The target is a ribbon-helix-helix CopG domain-containing protein from a marine sediment metagenome. Its site runs along the helical stretch toward the C-terminus, where hydrophobic side chains lie among charged ones.

The target sequence is: MPIYPFHIPEELYAQARKYADKHDITIAEAIRQFMRNELSNPTLNQRLASVESVVSASWDILKDHQKTFTAAKRIDIDLFNIAKKLSAEVVALRRDITRLGKRG

We start from this 93-residue minibinder: SLEEKLEELAEKLEEVAEELEELAEKTEDPDLKKALESLAKFLKSLISIVREVVLKHPKISPKTKATFIKLMERSIELGKKYITVAEKKIAAQ

Folding the sequences together gives this model.
């Protein structure tokens, strides 16, 4: 496969070289990991919007389950699992906003 | 009781949500405004679930109530952190 010249910002290339040396991987693999991490680590605003969307959708589902009388035990299980998931996301968001506040 | 704690935390969440909405009206940063509005909406939805489902449904377990207490406490902490960040950014406008 031919190697293509790529324009990489000098700062990013230095970061990728340093990371590649530290982890004993190629610089190309370091760049691929950086891109994957950026796609997997959305901005704080995007994460907050995602949390709000999850709550809204969960509320609609829970109201629906409440209307179906046969769902009494299902409502409890669903509420428990939703609360656990949201609690973890809230803690993660708190850590991120605290770090953002310190950069001011 | 767990029910008394849930209601206490719902009142605190309501106060935090109202403050977030006030700050959203003051900020000139559109990204911060959206974040404050989204968080306030999340807190209000959480309050509604607690008051209309968790406290009213007859078969909600103590384990589930305790899990909501933890979620509500963490959500209050998150809201207070956003208030601090927003106040700093608004003061710098």
């Amino acid at each position: 496969m031919p190697i293509y010249p790529f324009h990489i910002p000098e700062e990013l290339y230095a970061q990728a070289r340093k990371y590649a040396d530290k982890h004993d991987i190629t610089i190309a693999e370091a760049i691929r990991q950086f891109m994957r991490n950026e796609l997997s680590n959305p901005t704080l605003n995007q994460r907050l919007a995602s949390v709000e969307s999850v709550v809204s959708a969960s509320w609609d589902i829970l109201k629906d389950h409440q209307k179906t009388f046969t769902a009494a035990k299902r409502i409890d299980i669903d509420l428990f699992n939703i609360a656990k998931k949201l609690s973890a996301e809230v803690v993660a968001l708190r850590r991120d906003i605290t770090r953002l506040g310190k950069r001011g | 009781s767990l029910e008394e704690k849930l209601e206490e935390l719902a009142e605190k969440l309501e106060e935090v949500a109202e403050e977030l909405e006030e700050l959203a009206e003051k900020t000139e940063d559109p990204d911060l405004k959206k974040a404050l509005e989204s968080l306030a909406k999340f807190l209000k939805s959480l309050i509604s679930i607690v008051r209309e489902v968790v406290l009213k449904h007859p078969k909600i377990s103590p384990k589930t109530k305790a899990t909501f207490i933890k979620l509500m406490e963490r959500s209050i902490e998150l809201g207070k952190k956003y208030i601090t960040v927003a106040e700093k950014k608004i003061a710098a406008q």

The binder meets the site with helix 2, helix 3 and the loop between them. Nobody has measured binding here; every structure and outcome is computed. Each round edits the best binder so far, which we call the reference.

We begin in helix 3 with T67I and F68Y. Binder Thr67 rests against target Phe80, Ala83 and Lys84, and binder Phe68 against target Leu79 and Ala83. Does the variant still hold on as well? Yes, and it is predicted to hold better, so both edits stay. Tyr68 keeps the ring's contacts and adds a hydrogen bond to the backbone of target Leu79, while Ile67 gives up target Lys84 and a few contacts elsewhere lapse. The new bond may help, but we cannot credit either edit alone.

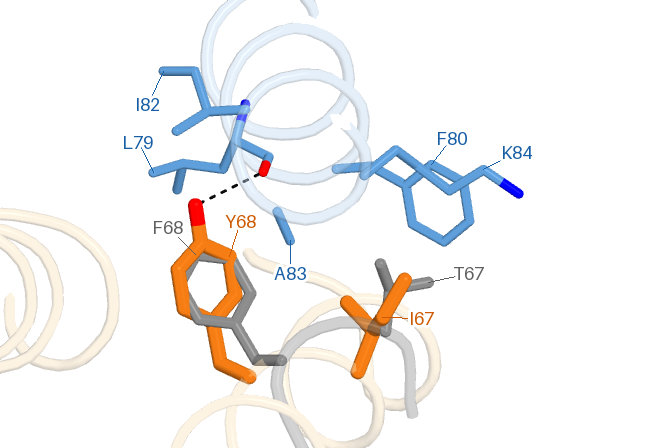
T67I and F68Y, with old side chains gray, new ones orange, and target residues including Leu79, Phe80 and Ala83 blue. Throughout, dashed lines are the polar contacts of just the one model drawn; the text goes by what most predictions agree on, which may be fewer bonds.

Binder Asp31, in helix 2, now forms a salt bridge with target Arg103, and Lys63, in helix 3, leans on target Phe80. Are D31Y and K63M deleterious to binding? Yes, severely so in the prediction, which finds no reliable placement for the binder. Losing the charge pair is a plausible cause, though Met63 may contribute.

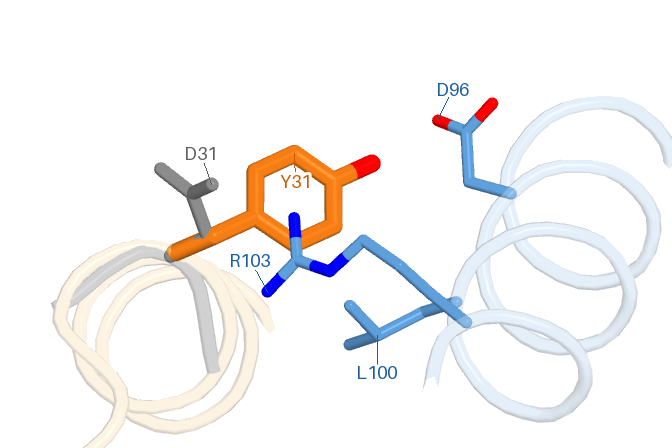
D31Y, overlaid on the reference pose, near target Asp96, Leu100 and Arg103.

Take F42R and K89L. Phe42 in helix 2 covers target Leu86 and Val90, and Lys89 in helix 3 hydrogen-bonds to the backbone of target Arg103. Would ordering this pair give us a better binder? No, we expect a far worse one. The complex becomes uncertain, perhaps because arginine brings a charge onto a hydrophobic patch while leucine cannot supply lysine's hydrogen bond.

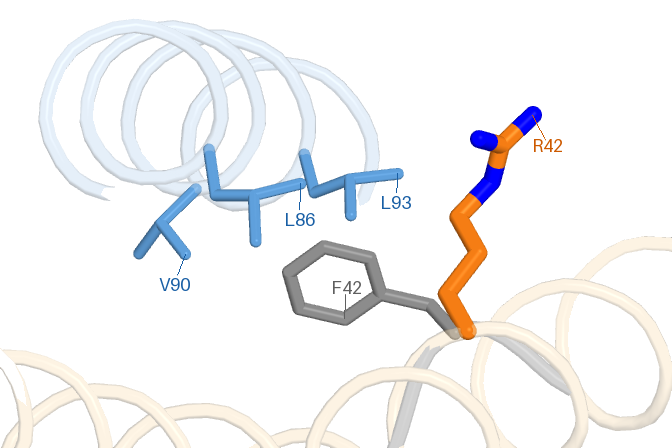
F42R, overlaid on the reference pose, near target Leu86, Val90 and Leu93.

Leu46 in helix 2 grazes target Leu86, and His57 in the binder's loop sits against target Ile75. How should L46F with H57A rank against the reference? Far below it in predicted binding. With no dependable structure, we can only suppose that the new ring crowds its neighbours or that the loop misses its histidine.

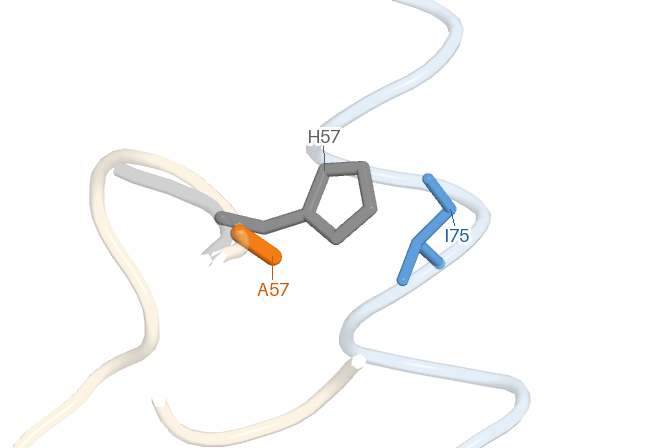
H57A, overlaid on the reference pose, near target Ile75.

Now consider L46I and Y68L, which replace that same leucine and the tyrosine bonded to target Leu79. Can we order them without worrying about losing binding? No, predicted binding drops sharply, and the binder's position is left in doubt. Leu68 has neither ring nor hydroxyl, and β-branched Ile46 may fit helix 2 poorly; either could be responsible.

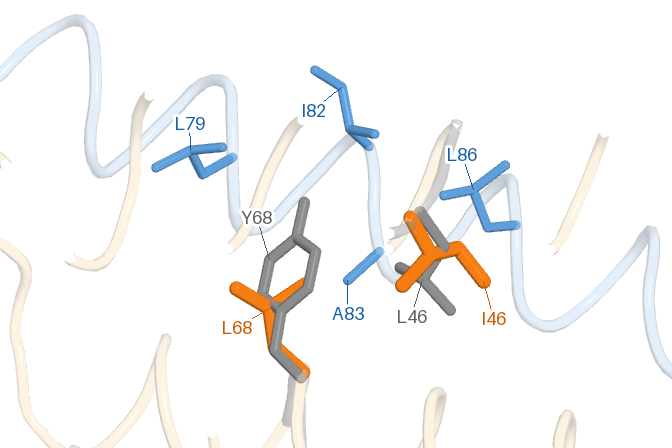
Y68L and L46I, overlaid on the reference pose, near target Leu79, Ile82, Ala83 and Leu86.

Ile49 in helix 2 brushes target Leu79, Ile82 and Leu86, while binder Ile60 reaches target Leu79 from the loop. With I49E and I60V, is binding tightened or loosened? Greatly loosened, by the look of the prediction, which settles on no clear arrangement. Glutamate is the likelier culprit, since a charge among hydrophobic side chains sheds water without gaining a partner.

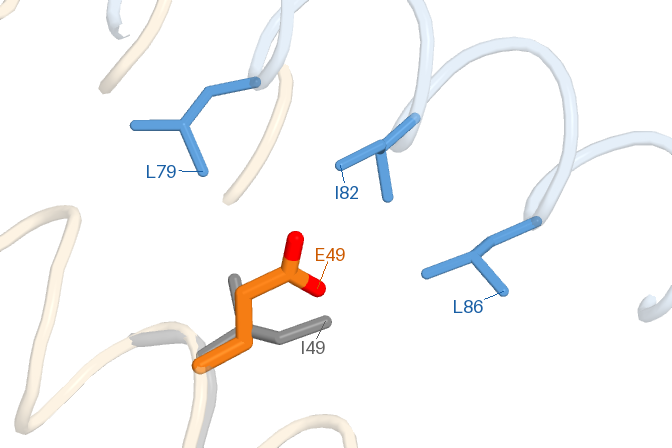
I49E, overlaid on the reference pose, near target Leu79, Ile82 and Leu86.

Next, D31W and Y68I replace the binder's partners for target Arg103 and the backbone of target Leu79. Does this variant hold on as well as before? No, it is predicted to hold far less well, with no trustworthy complex. A salt bridge, a hydrogen bond and the tyrosine ring go together, so their costs cannot be separated.

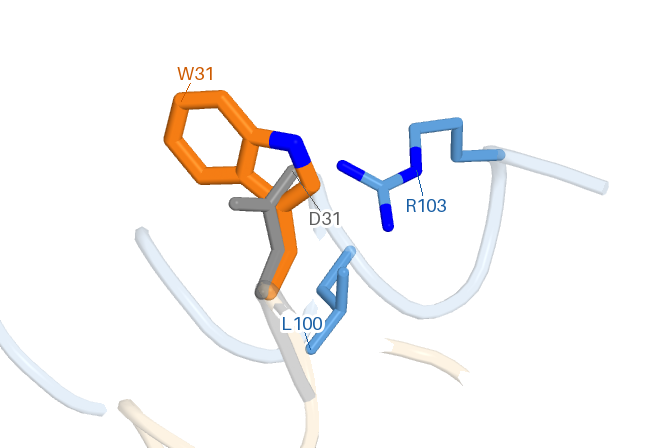
D31W, overlaid on the reference pose, near target Leu100 and Arg103.

Binder Val54, in helix 2, and Ile60, in the loop, both press on target Leu79. Are V54I and I60V deleterious? No, they are predicted to be advantageous, and both enter the reference. Each still touches Leu79, so moving a methyl group between them may improve the fit. Binder Phe42 gains target Glu89 and Leu93, and binder Tyr68 adds a hydrogen bond to the backbone of target Ala83, although binder Lys63 and Ile67 lose some packing. Since valine is acceptable here, our earlier suspicion of I49E grows.

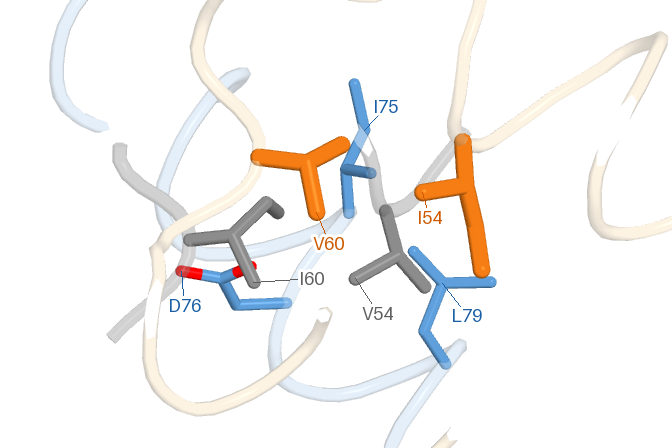
I60V and V54I beside target Ile75, Asp76 and Leu79.

Asp29, in the loop before helix 2, pairs with target Arg103, and binder Ile49 still skims target Leu79, Ile82 and Leu86. Would D29W with I49F give us a better binder? No, the prediction is a much worse one that cannot be placed reliably. Tryptophan forfeits the salt bridge, and phenylalanine may be too bulky: light contact need not mean spare room.

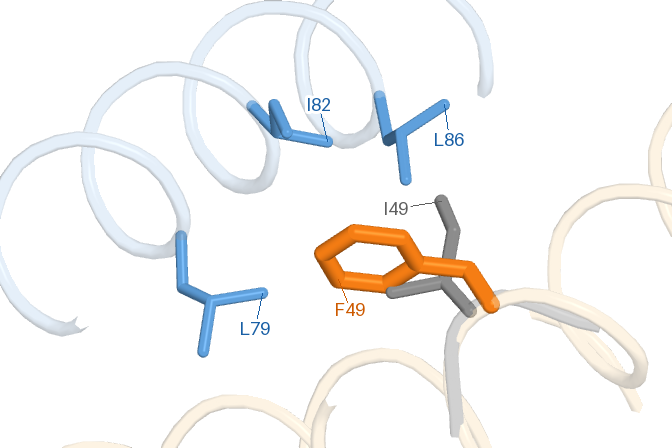
I49F, overlaid on the reference pose, near target Leu79, Ile82 and Leu86.

A35S changes a helix 2 alanine that just reaches target Leu100, and V60I restores the loop's isoleucine beside target Leu79. Where should this variant rank? Far below the reference, as computed, and without a convincing pose. Serine may be too polar for its surroundings. Ile60 is tolerated alongside binder Val54, but might crowd the larger Ile54.

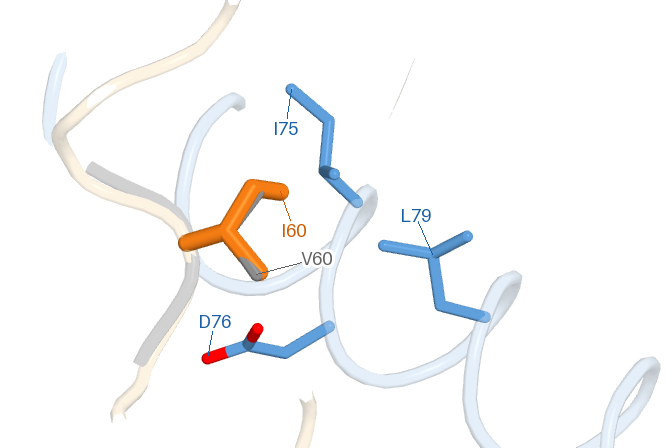
V60I, overlaid on the reference pose, near target Ile75, Asp76 and Leu79.

In helix 3, Leu78 nestles among target Val90, Leu93 and Arg94, and binder Val85 meets target Ile97. Can we safely order L78S with V85A? No, binding is expected to fall steeply, and no firm complex emerges. Both edits shrink hydrophobic side chains, probably leaving this part of the target poorly covered.

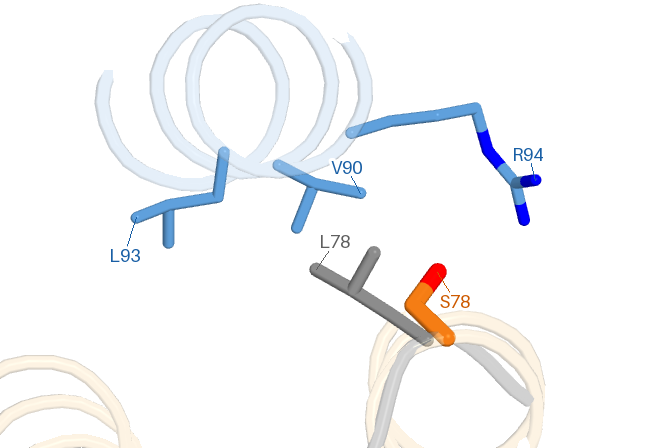
L78S, overlaid on the reference pose, near target Val90, Leu93 and Arg94.

On the same helix, Arg74 hydrogen-bonds to target Ser87, and binder Val85 still meets target Ile97. Do R74A and V85L tighten binding or loosen it? They loosen it considerably, as modelled. Ala74 makes no lasting contact, Leu85 shifts to target Leu100 and Gly101, and binder Lys81 also loses target Ile97. The missing bond and the displaced packing could both matter.

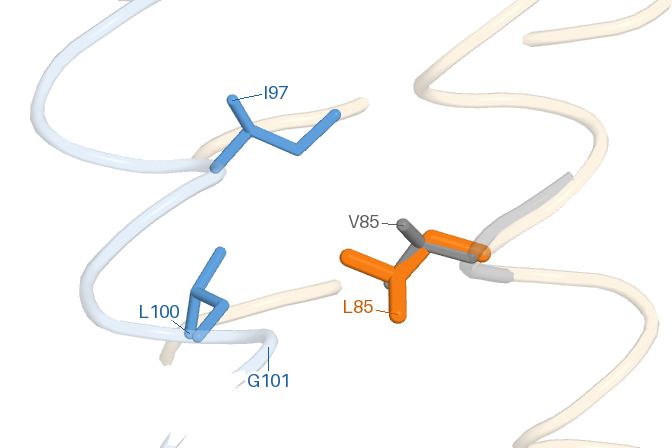
V85L near target Ile97, Leu100 and Gly101, with the old binder laid onto the new pose.

Now pair L46F, at the edge of target Leu86, with Y82V. Tyr82 in helix 3 lies against target Leu93 and Ile97 and hydrogen-bonds to the backbone of Leu93. Does the variant keep its grip? No, the predicted hold is far weaker and its geometry unclear. Valine probably cannot span the gap that tyrosine fills, though Phe46, now present in two poor variants, is also suspect.

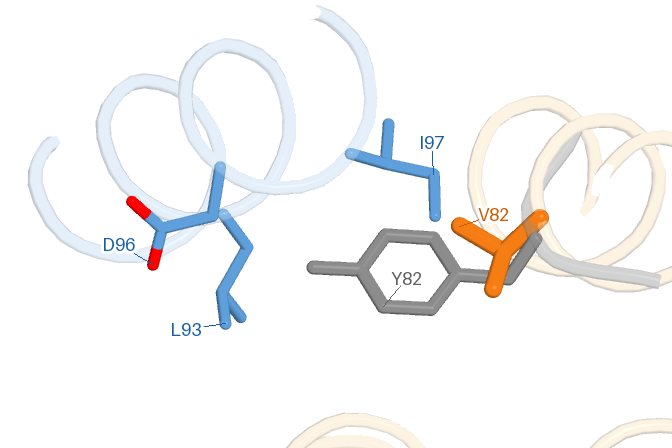
Y82V, overlaid on the reference pose, near target Leu93, Asp96 and Ile97.

Back in helix 2, Ala35 hardly reaches target Leu100, and binder Ser38 has no consistent partner. Are A35L and S38R deleterious? No, they are computed to be advantageous, and we carry both forward. Leu35 lies against target Asp96, Ile97 and Leu100. Binder Arg38 forms salt bridges with target Glu89 and Asp96 and rests on target Leu93. Binder Leu32 and Lys89 also settle against target Leu100, though Lys89 loses its hydrogen bonds to the target backbone. Together, the longer side chains seem to reach underused surface with matching chemistry.

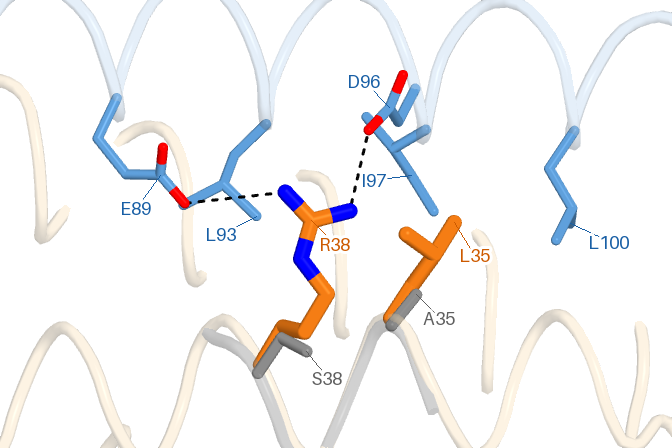
A35L and S38R beside target Glu89, Leu93, Asp96, Ile97 and Leu100.

Arg51 in helix 2 makes no persistent target contact, while the loop's His57 touches target Ile75. Can we order R51K with H57S without losing binding? Yes, predicted binding holds about steady, and the reference stays as it is. Lys51 likewise finds no partner, and Ser57 only brushes Ile75. The histidine ring appears dispensable, which points toward L46F in its earlier pairing with H57A, without proving the case.

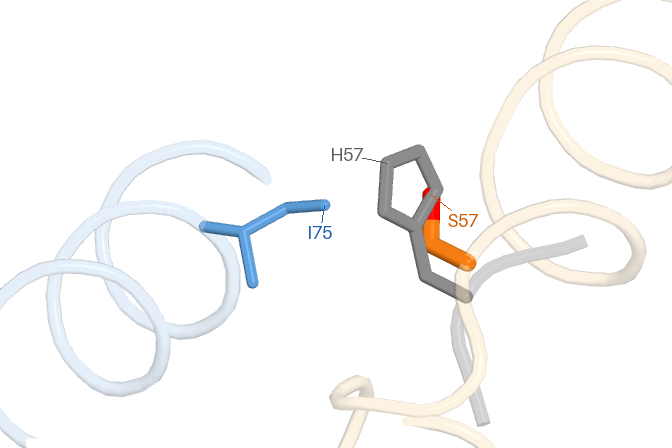
H57S beside target Ile75.

In helix 3, Leu71 contacts target Leu86 and Ser87, and binder Leu78 contacts target Val90, Leu93 and Arg94. With L71F and L78W, is binding tighter or looser? Much looser, the prediction suggests, with no credible docking. These leucines probably occupy spaces too snug for one or both rings.

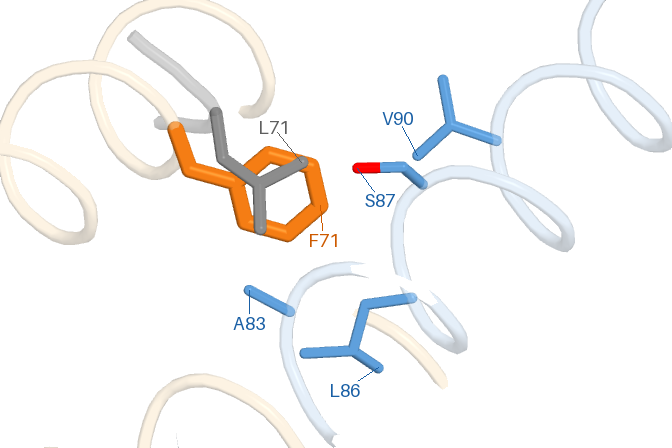
L71F beside target Ala83, Leu86, Ser87 and Val90.

The best design therefore carries A35L, S38R, V54I, I60V, T67I and F68Y. It forms a confidently modelled interface and is predicted to bind far better than the start.

Its sequence is: SLEEKLEELAEKLEEVAEELEELAEKTEDPDLKKLLERLAKFLKSLISIVREVILKHPKVSPKTKAIYIKLMERSIELGKKYITVAEKKIAAQ

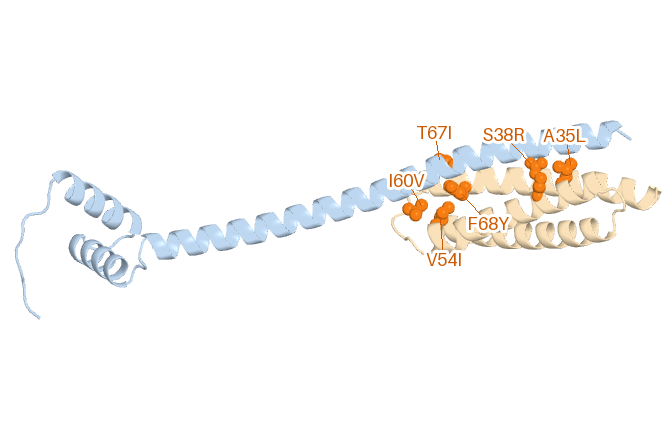
The whole final complex, with the target pale blue, the binder pale orange and side chains that differ from the start as orange spheres.

So what does this target want? The predictions favor a closely fitted hydrophobic strip. On the binder, that means aliphatic Ile54 and Val60 around target Leu79, aromatic Phe42 in the middle, and moderately sized Leu35, Leu71, Leu78 and Val85 along the target from Leu86 to Leu100. They also favor tyrosines at binder positions 68 and 82, which combine packing with hydrogen bonds to the target backbone.

Around that strip they favor complementary polar groups: binder Asp29 and Asp31 for target Arg103, binder Arg38 for target Glu89 and Asp96, and binder Arg74 for target Ser87. Binder positions 51 and 57 look more forgiving.

Because the edits come in pairs, each single-position lesson is an inference. Still, the predictions argue against putting charge at binder positions 42 or 49, trading the aspartates for aromatics, replacing the tyrosines with aliphatic residues, shrinking the hydrophobic strip, or forcing rings into positions 46, 49, 71 and 78.